Mutations in a minibinder for a Rieske domain-containing protein

A tryptophan near the end of the target's chain is the most distinctive residue of this site, where it sits among three phenylalanines. The target is a Rieske domain-containing protein from Crocinitomicaceae, and the binder is a helical protein of 94 residues. All structures and binding effects here are computed, not measured.

Target: MFSDKTKKYRLADSREAFLHDFPATNELAKNFPFGEVLFVKKEKEIYAFINKCPHQGQKMQGCTIENERVMCPVHNYKFSTETGRGHGLYLDFYPLEENEDGFFLCRTYFSWFGE

Starting binder: DREVIRVLRRLEAAINRIYDREEARGAPKETIRWARLLIMAVQEMQKDVRRRGISDPEVREYYDLLMGGLRKALAEFGDRELARLIAEFERAAN

Here is the predicted structure of the unmutated complex.
């Protein structure tokens, strides 16, 4: 049976250590093997999603987050921060996890054999 | 292999419609996650067919896995368009 798999990418020693690196704009872009991820700090929350709008591939810097939706700055397409869905499209969001080993970005990807 | 990919694109669209409908009516999170996983499987199958062809032995294994998932989805959602497209996919791939 096919399934999804999760890979964790280490961001920092802790969530607070990671927040130390945030610029005044509250946006931080970082490159990963699967693409560029935009981290957005709003209030006490950190959102992480692919830095590529699914509408036409535009960068997401300058986005707005309101009412559990992230809005692409170019054409104002809105995507749920819970599911990534909006307007028949999908924006990849990445859960963040802190544990005794550090602070991690969790990426889910497809696998044919569940391995 | 052009026809297989065309049917897969239609399958992807149909499953996206089911996903949006189920999410809008508050279906269980497990159901929503399963529908999303199935969309990912259809997308991956498109990539594998484009890259290696439907006759490639590994792609045939993926076909068997995908058909299992599609039949499970049909049993769960009962969608007539999905049923028709699954039959078209089976014909196009064989």
């Amino acid at each position: 049976m096919f399934s999804d798999k999760t890979k964790k990418y280490r961001l920092a020693d802790s969530r607070e250590a990671f927040l130390h690196d945030f610029p005044a704009t509250n946006e931080l872009a970082k490159n990963f093997p699967f693409g560029e991820v935009l981290f957005v700090k709003k209030e006490k929350e950190i959102y992480a999603f692919i830095n590529k709008c699914p509408h036409q591939g535009q960068k997401m810097q300058g986005c707005t987050i309101e009412n559990e939706r992230v809005m692409c700055p170019v054409h104002n397409y809105k995507f749920s921060t819970e599911t990534g869905r909006g307007h028949g499209l999908y924006l990849d969001f990445y859960p963040l996890e802190e544990n005794e080993d550090g602070f991690f970005l969790c990426r889910t990807y497809f696998s044919w054999f569940g391995e | 292999d052009r026809e297989v990919i065309r049917v897969l694109r239609r399958l992807e669209a149909a499953i996206n419609r089911i996903y949006d409908r189920e999410e809008a009516r508050g279906a269980p999170k497990e159901t929503i996650r399963w529908a999303r996983l199935l969309i990912m499987a259809v997308q991956e199958m498109q990539k594998d067919v484009r890259r290696r062809g439907i006759s490639d032995p590994e792609v045939r294994e993926y076909y068997d896995l995908l058909m299992g998932g599609l039949r499970k989805a049909l049993a769960e959602f009962g969608d007539r368009e999905l049923a028709r497209l699954i039959a078209e996919f089976e014909r196009a791939a064989n």

Binder helix 1 meets target Thr83 and Arg85. Helix 2 runs from target Tyr90 and Asp92 across Phe2 and Phe110 to Trp112, and helix 3 covers target Trp112 and Phe113. Each mutant is made from, and compared with, the best binder so far, called the template.

1. Problem: Does A41R/L65D/L66P outperform the template? Solution: No, its predicted binding is far worse, with no reliable model of the complex. Binder Ala41 fits against target Phe2, Phe110 and Trp112, and both leucines touch that tryptophan. Charges among these rings and a proline in helix 3 could each be damaging.

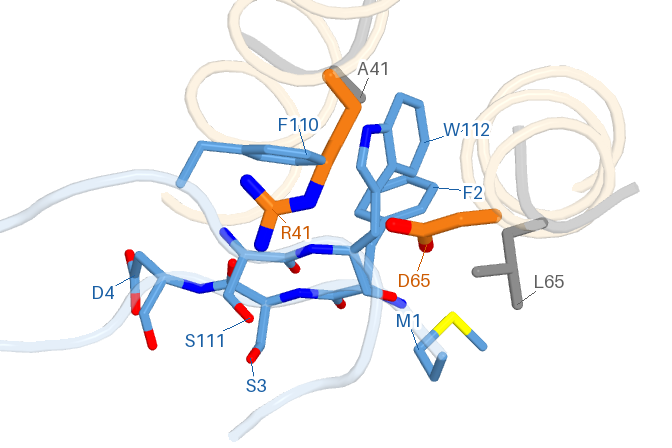
L65D and A41R overlaid on the template's pose near target Phe2, Phe110 and Trp112, with old side chains gray, new ones orange and target residues blue. Throughout, dashed lines are the polar contacts of just the one model drawn; the text counts only contacts that most of the models share.

2. Problem: Does Y19F/R36F/L38K do anything to binding? Solution: Yes, it is predicted to weaken it greatly, leaving the binder's placement uncertain. Binder Tyr19 rests on target Arg85, Arg36 pairs with target Asp92, and Leu38 touches target Phe2. Losing the salt bridge and putting lysine beside a phenyl ring are both plausible costs.

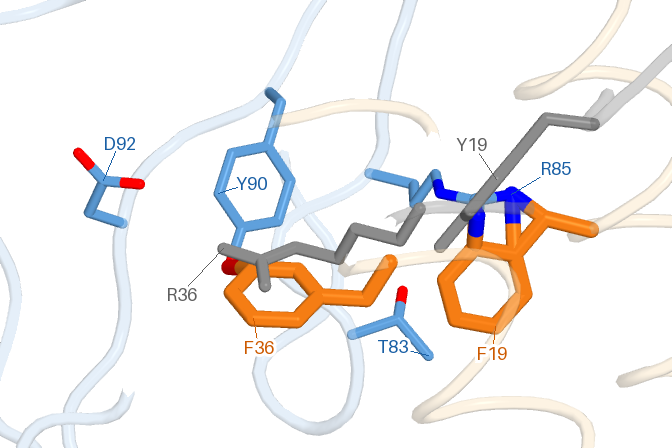
R36F and Y19F with target Thr83, Arg85, Tyr90 and Asp92.

3. Problem: E44Q/D48Y and the template bind about equally: true or false? Solution: False; the mutant is predicted to bind worse. Binder Glu44 lies against target Phe110 and Trp112, while binder Asp48 hydrogen-bonds to that tryptophan. Tyrosine may be too large to keep the bond, but there is no dependable structure to check.

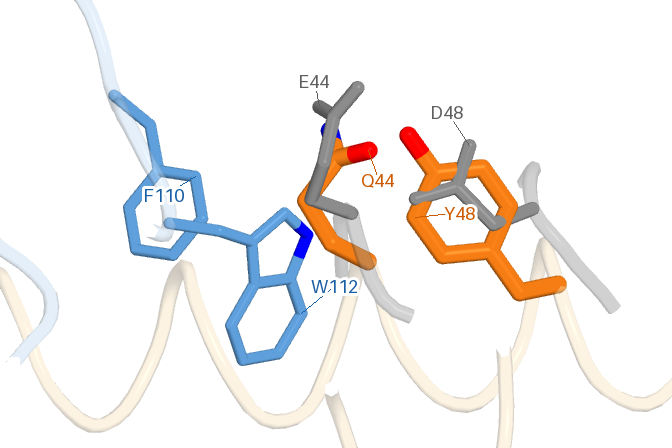
E44Q and D48Y with target Phe110 and Trp112.

4. Problem: Is G69V an improvement on the template? Solution: No, it underperforms in the prediction, and its docking is unclear. Binder Gly69, in helix 3, only grazes target Phe2. A branched valine may crowd that ring or the binder's own neighboring helix.

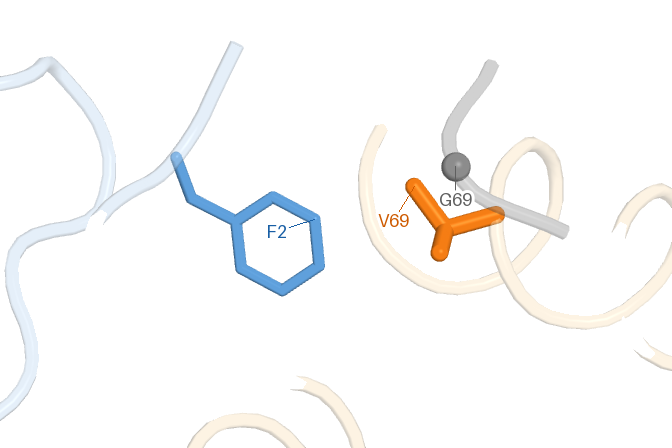
G69V with target Phe2.

5. Problem: Does E44D/Y62H affect binding at all? Solution: Not really; predicted binding is about the same, and the template stays. Binder Asp44 still touches target Phe110 and Trp112, and binder His62 still touches target Trp112 and Phe113. Both gain hydrogen bonds to the tryptophan while binder Asp48 loses its own, which suggests an even trade around the indole's single NH donor.

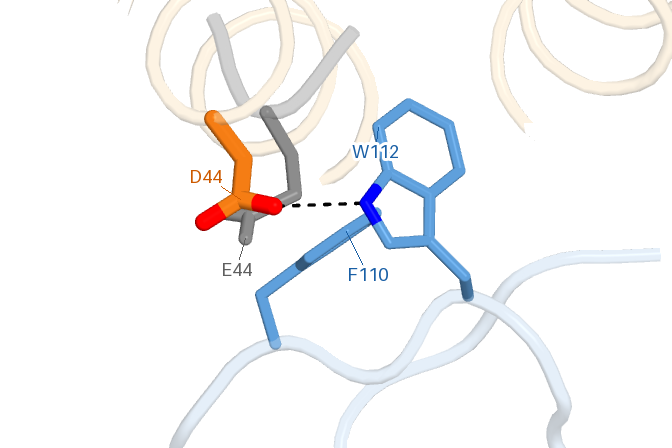
E44D with target Phe110 and Trp112.

6. Problem: L37S binds about as well as the template: true or false? Solution: False; computed binding is worse, and no clear arrangement emerges. Binder Leu37, in helix 2, nestles among target Phe2, Ser3, Asp4 and Phe110. Small, polar serine probably leaves the two rings poorly covered.

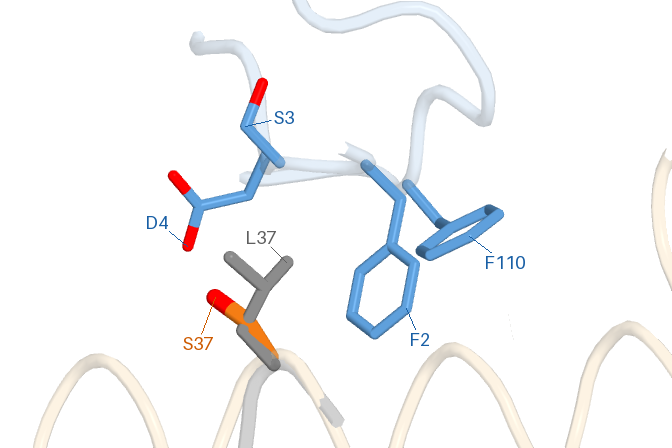
L37S with target Phe2, Ser3, Asp4 and Phe110.

7. Problem: Does Y19L/A41E bind better than the template? Solution: No, it is expected to bind far worse, and its contacts cannot be assigned. Leucine replaces the binder ring lying on target Arg85, while glutamate brings bulk and charge toward target Phe2, Phe110 and Trp112. Together with mutant 1, this suggests that position 41 suits a small nonpolar residue, though neither mutant isolates it.

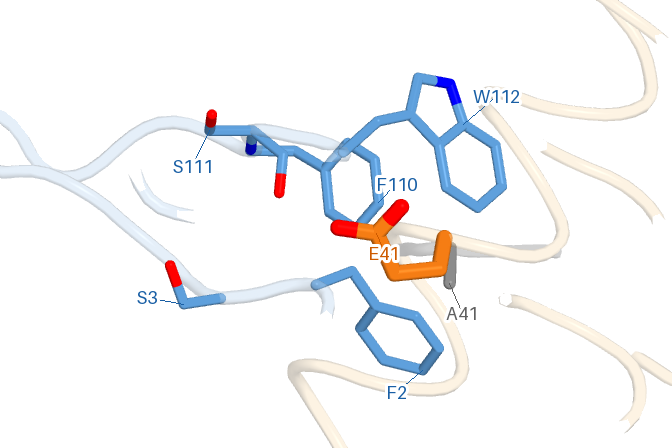
A41E overlaid on the template's pose near target Phe2, Phe110 and Trp112.

8. Problem: Does Y62N/L66M change binding? Solution: Not really; the prediction is neutral, and neither mutation is kept. Binder Asn62 no longer reaches target Phe113, but both new side chains still touch target Trp112. Methionine is a flexible hydrophobic substitute for leucine, and the ring at position 62 appears dispensable here.

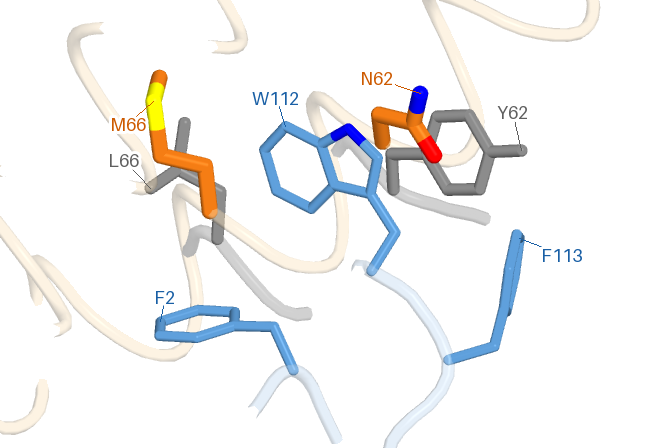
Y62N and L66M with target Phe2, Trp112 and Phe113.

9. Problem: L37W/L38H is on par with the template: true or false? Solution: False; modelled binding is worse, without a trustworthy bound structure. Both binder leucines contact target Phe2. Tryptophan may overfill the space that serine seems to underfill, and histidine offers the phenyl ring a more polar neighbor.

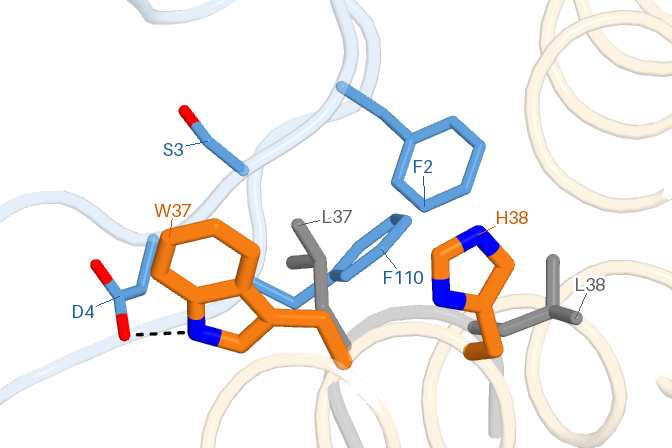
L37W and L38H with target Phe2, Ser3, Asp4 and Phe110.

10. Problem: Does E44A/L65Y/L66M beat the template? Solution: No, predicted binding is far worse, and the complex is unresolved. All three original side chains touch target Trp112. Since L66M is tolerated in mutant 8, lost coverage at binder position 44 or added bulk at 65 seems the likelier cause.

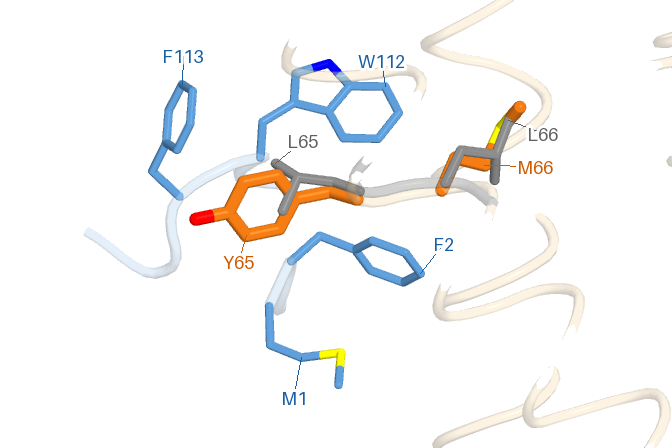
L65Y and L66M overlaid on the template's pose near target Met1, Phe2, Trp112 and Phe113.

11. Problem: Does Y19D/D48I have any effect on binding? Solution: Yes, it weakens predicted binding and leaves the docking in doubt. Aspartate might attract target Arg85, but it lacks the broad face of binder Tyr19. The isoleucine side chain cannot hydrogen-bond to target Trp112 as binder Asp48 does. Either loss could matter.

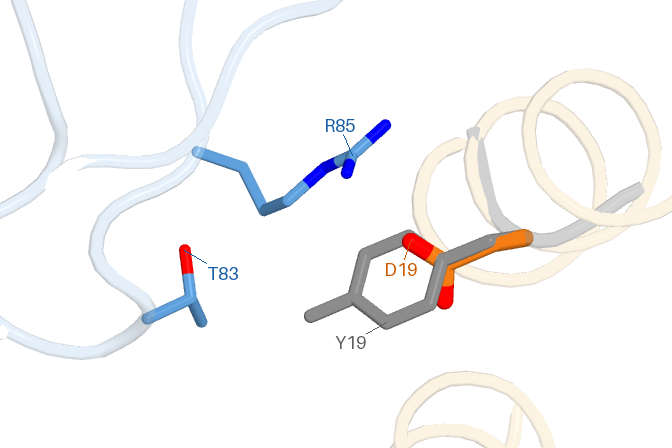
Y19D overlaid on the template's pose near target Thr83 and Arg85.

12. Problem: D48H/L65Q and the template bind about equally: true or false? Solution: False; the mutant is predicted to bind better and becomes the template. Binder His48 keeps the hydrogen bond to target Trp112 and adds packing against it. Binder Gln65 still covers target Trp112 and Phe113, and now hydrogen-bonds to the backbone of target Met1 and Phe2. Combining packing with hydrogen bonding probably helps, though the credit cannot be divided between the two.

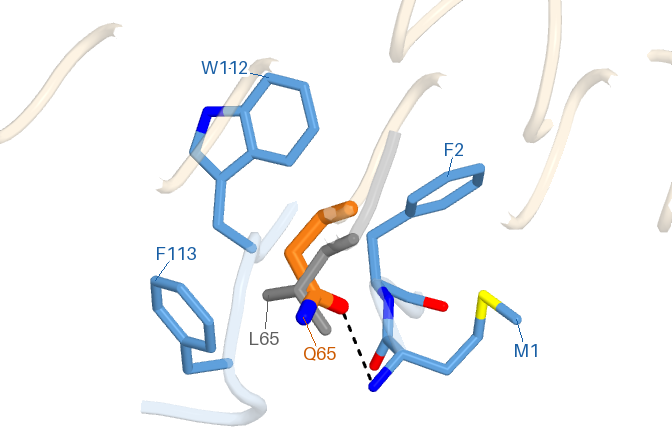
L65Q with target Met1, Phe2, Trp112 and Phe113.

13. Problem: Does K29V/R36M/E61T outperform the new template? Solution: No, computed binding is far worse, with no settled placement. Binder Lys29 and Glu61 only brush target Glu82 and Phe113, respectively, whereas binder Arg36 lies on target Tyr90 and pairs with Asp92. As in mutant 2, losing that salt bridge is a likely but unisolated cause.

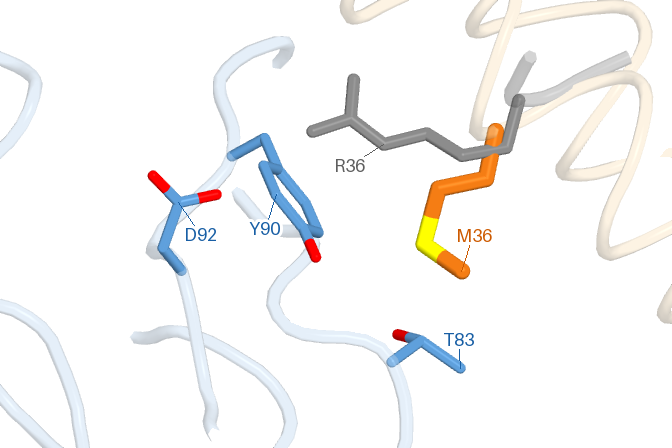
R36M with target Thr83, Tyr90 and Asp92.

14. Problem: Does E58R do anything to binding? Solution: Yes, it strengthens predicted binding and is carried forward. Binder Glu58, in helix 3, has no lasting target contact, but arginine forms a salt bridge with the target's terminal Glu115. Binder Tyr62 trades target Phe113 for packing and a hydrogen bond with that glutamate, and binder Gln65 bonds to the backbone of target Phe113. Binder Ala41 and Met45 lose touch with target Trp112. A better charge match to the acidic tail plausibly outweighs those losses.

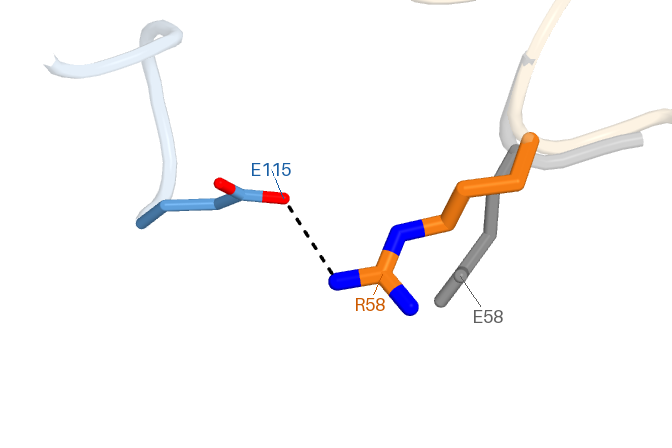
E58R with target Glu115.

15. Problem: I32M/E61R/D64N binds about as well as the template: true or false? Solution: False; it is predicted to bind better, and all three mutations are kept. None of these positions contacts the target consistently, before or after, so direct contacts do not explain the gain. A less negative helix 3 might suit the target's acidic tail.

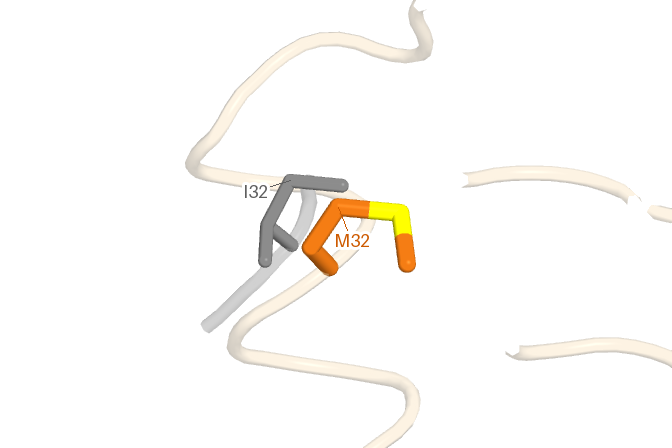
I32M, with no target residue close enough to be drawn.

16. Problem: Does L37K/M40Q alter binding? Solution: Yes, it is predicted to weaken it greatly, and no credible complex emerges. Binder Leu37 and Met40 both cover target Phe110, and the leucine also covers target Phe2. Although target Asp4 is nearby to attract lysine, two polar side chains probably sacrifice too much hydrophobic packing.

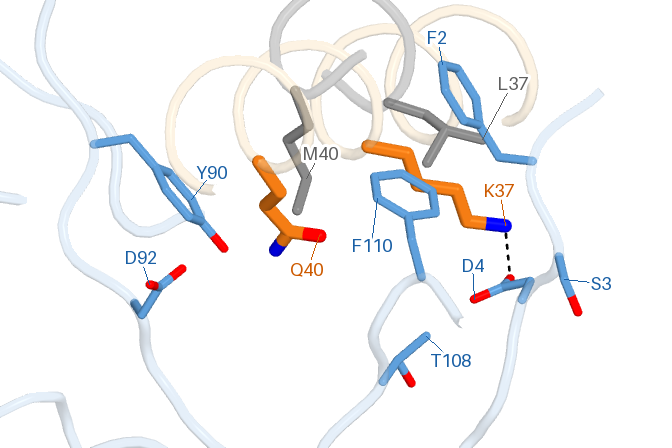
L37K and M40Q with target residues including Phe2, Asp4, Tyr90 and Phe110.

The best design is mutant 15, which carries I32M/D48H/E58R/E61R/D64N/L65Q. It is predicted to bind far better than the starting binder, and its interface is modelled with confidence.

Final binder: DREVIRVLRRLEAAINRIYDREEARGAPKETMRWARLLIMAVQEMQKHVRRRGISDPRVRRYYNQLMGGLRKALAEFGDRELARLIAEFERAAN

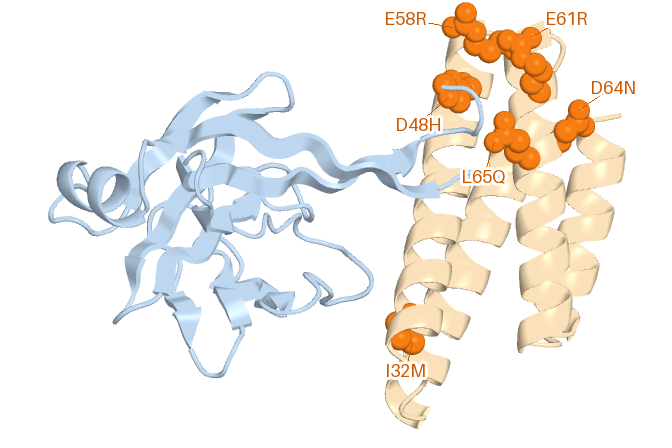
The whole final complex, with the target pale blue, the binder pale orange and side chains that differ from the start as orange spheres.

The predictions favor a nonpolar face on helix 2 against target Phe2 and Phe110: leucines at binder positions 37 and 38, methionine at 40 and a small alanine at 41. Of these, only Leu37 is tested alone. Around target Trp112, they favor binder His48 and Gln65 together, each able to pack and hydrogen-bond. Binder Asp44, Met66 and histidine or asparagine at 62 are tolerated in the pairs tried on the starting binder.

They also favor matching charges around that patch. In the final model, binder Asp20, Lys29, Arg33 and Arg36 pair with target Arg85, Glu82, Asp4 and Asp92, respectively, and binder Tyr19 rests on target Arg85 and Tyr90. A more positive helix 3 appears helpful, although the salt bridge from binder Arg58 is not among the final contacts, where binder Tyr62 holds target Glu115.

The predictions disfavor serine at binder position 37 and valine at 69. With less certainty, because the mutations come in groups, they argue against charge at 37, 38 or 41, large rings at 37, 48 or 65, proline within helix 3, and the loss of binder Tyr19 or Arg36.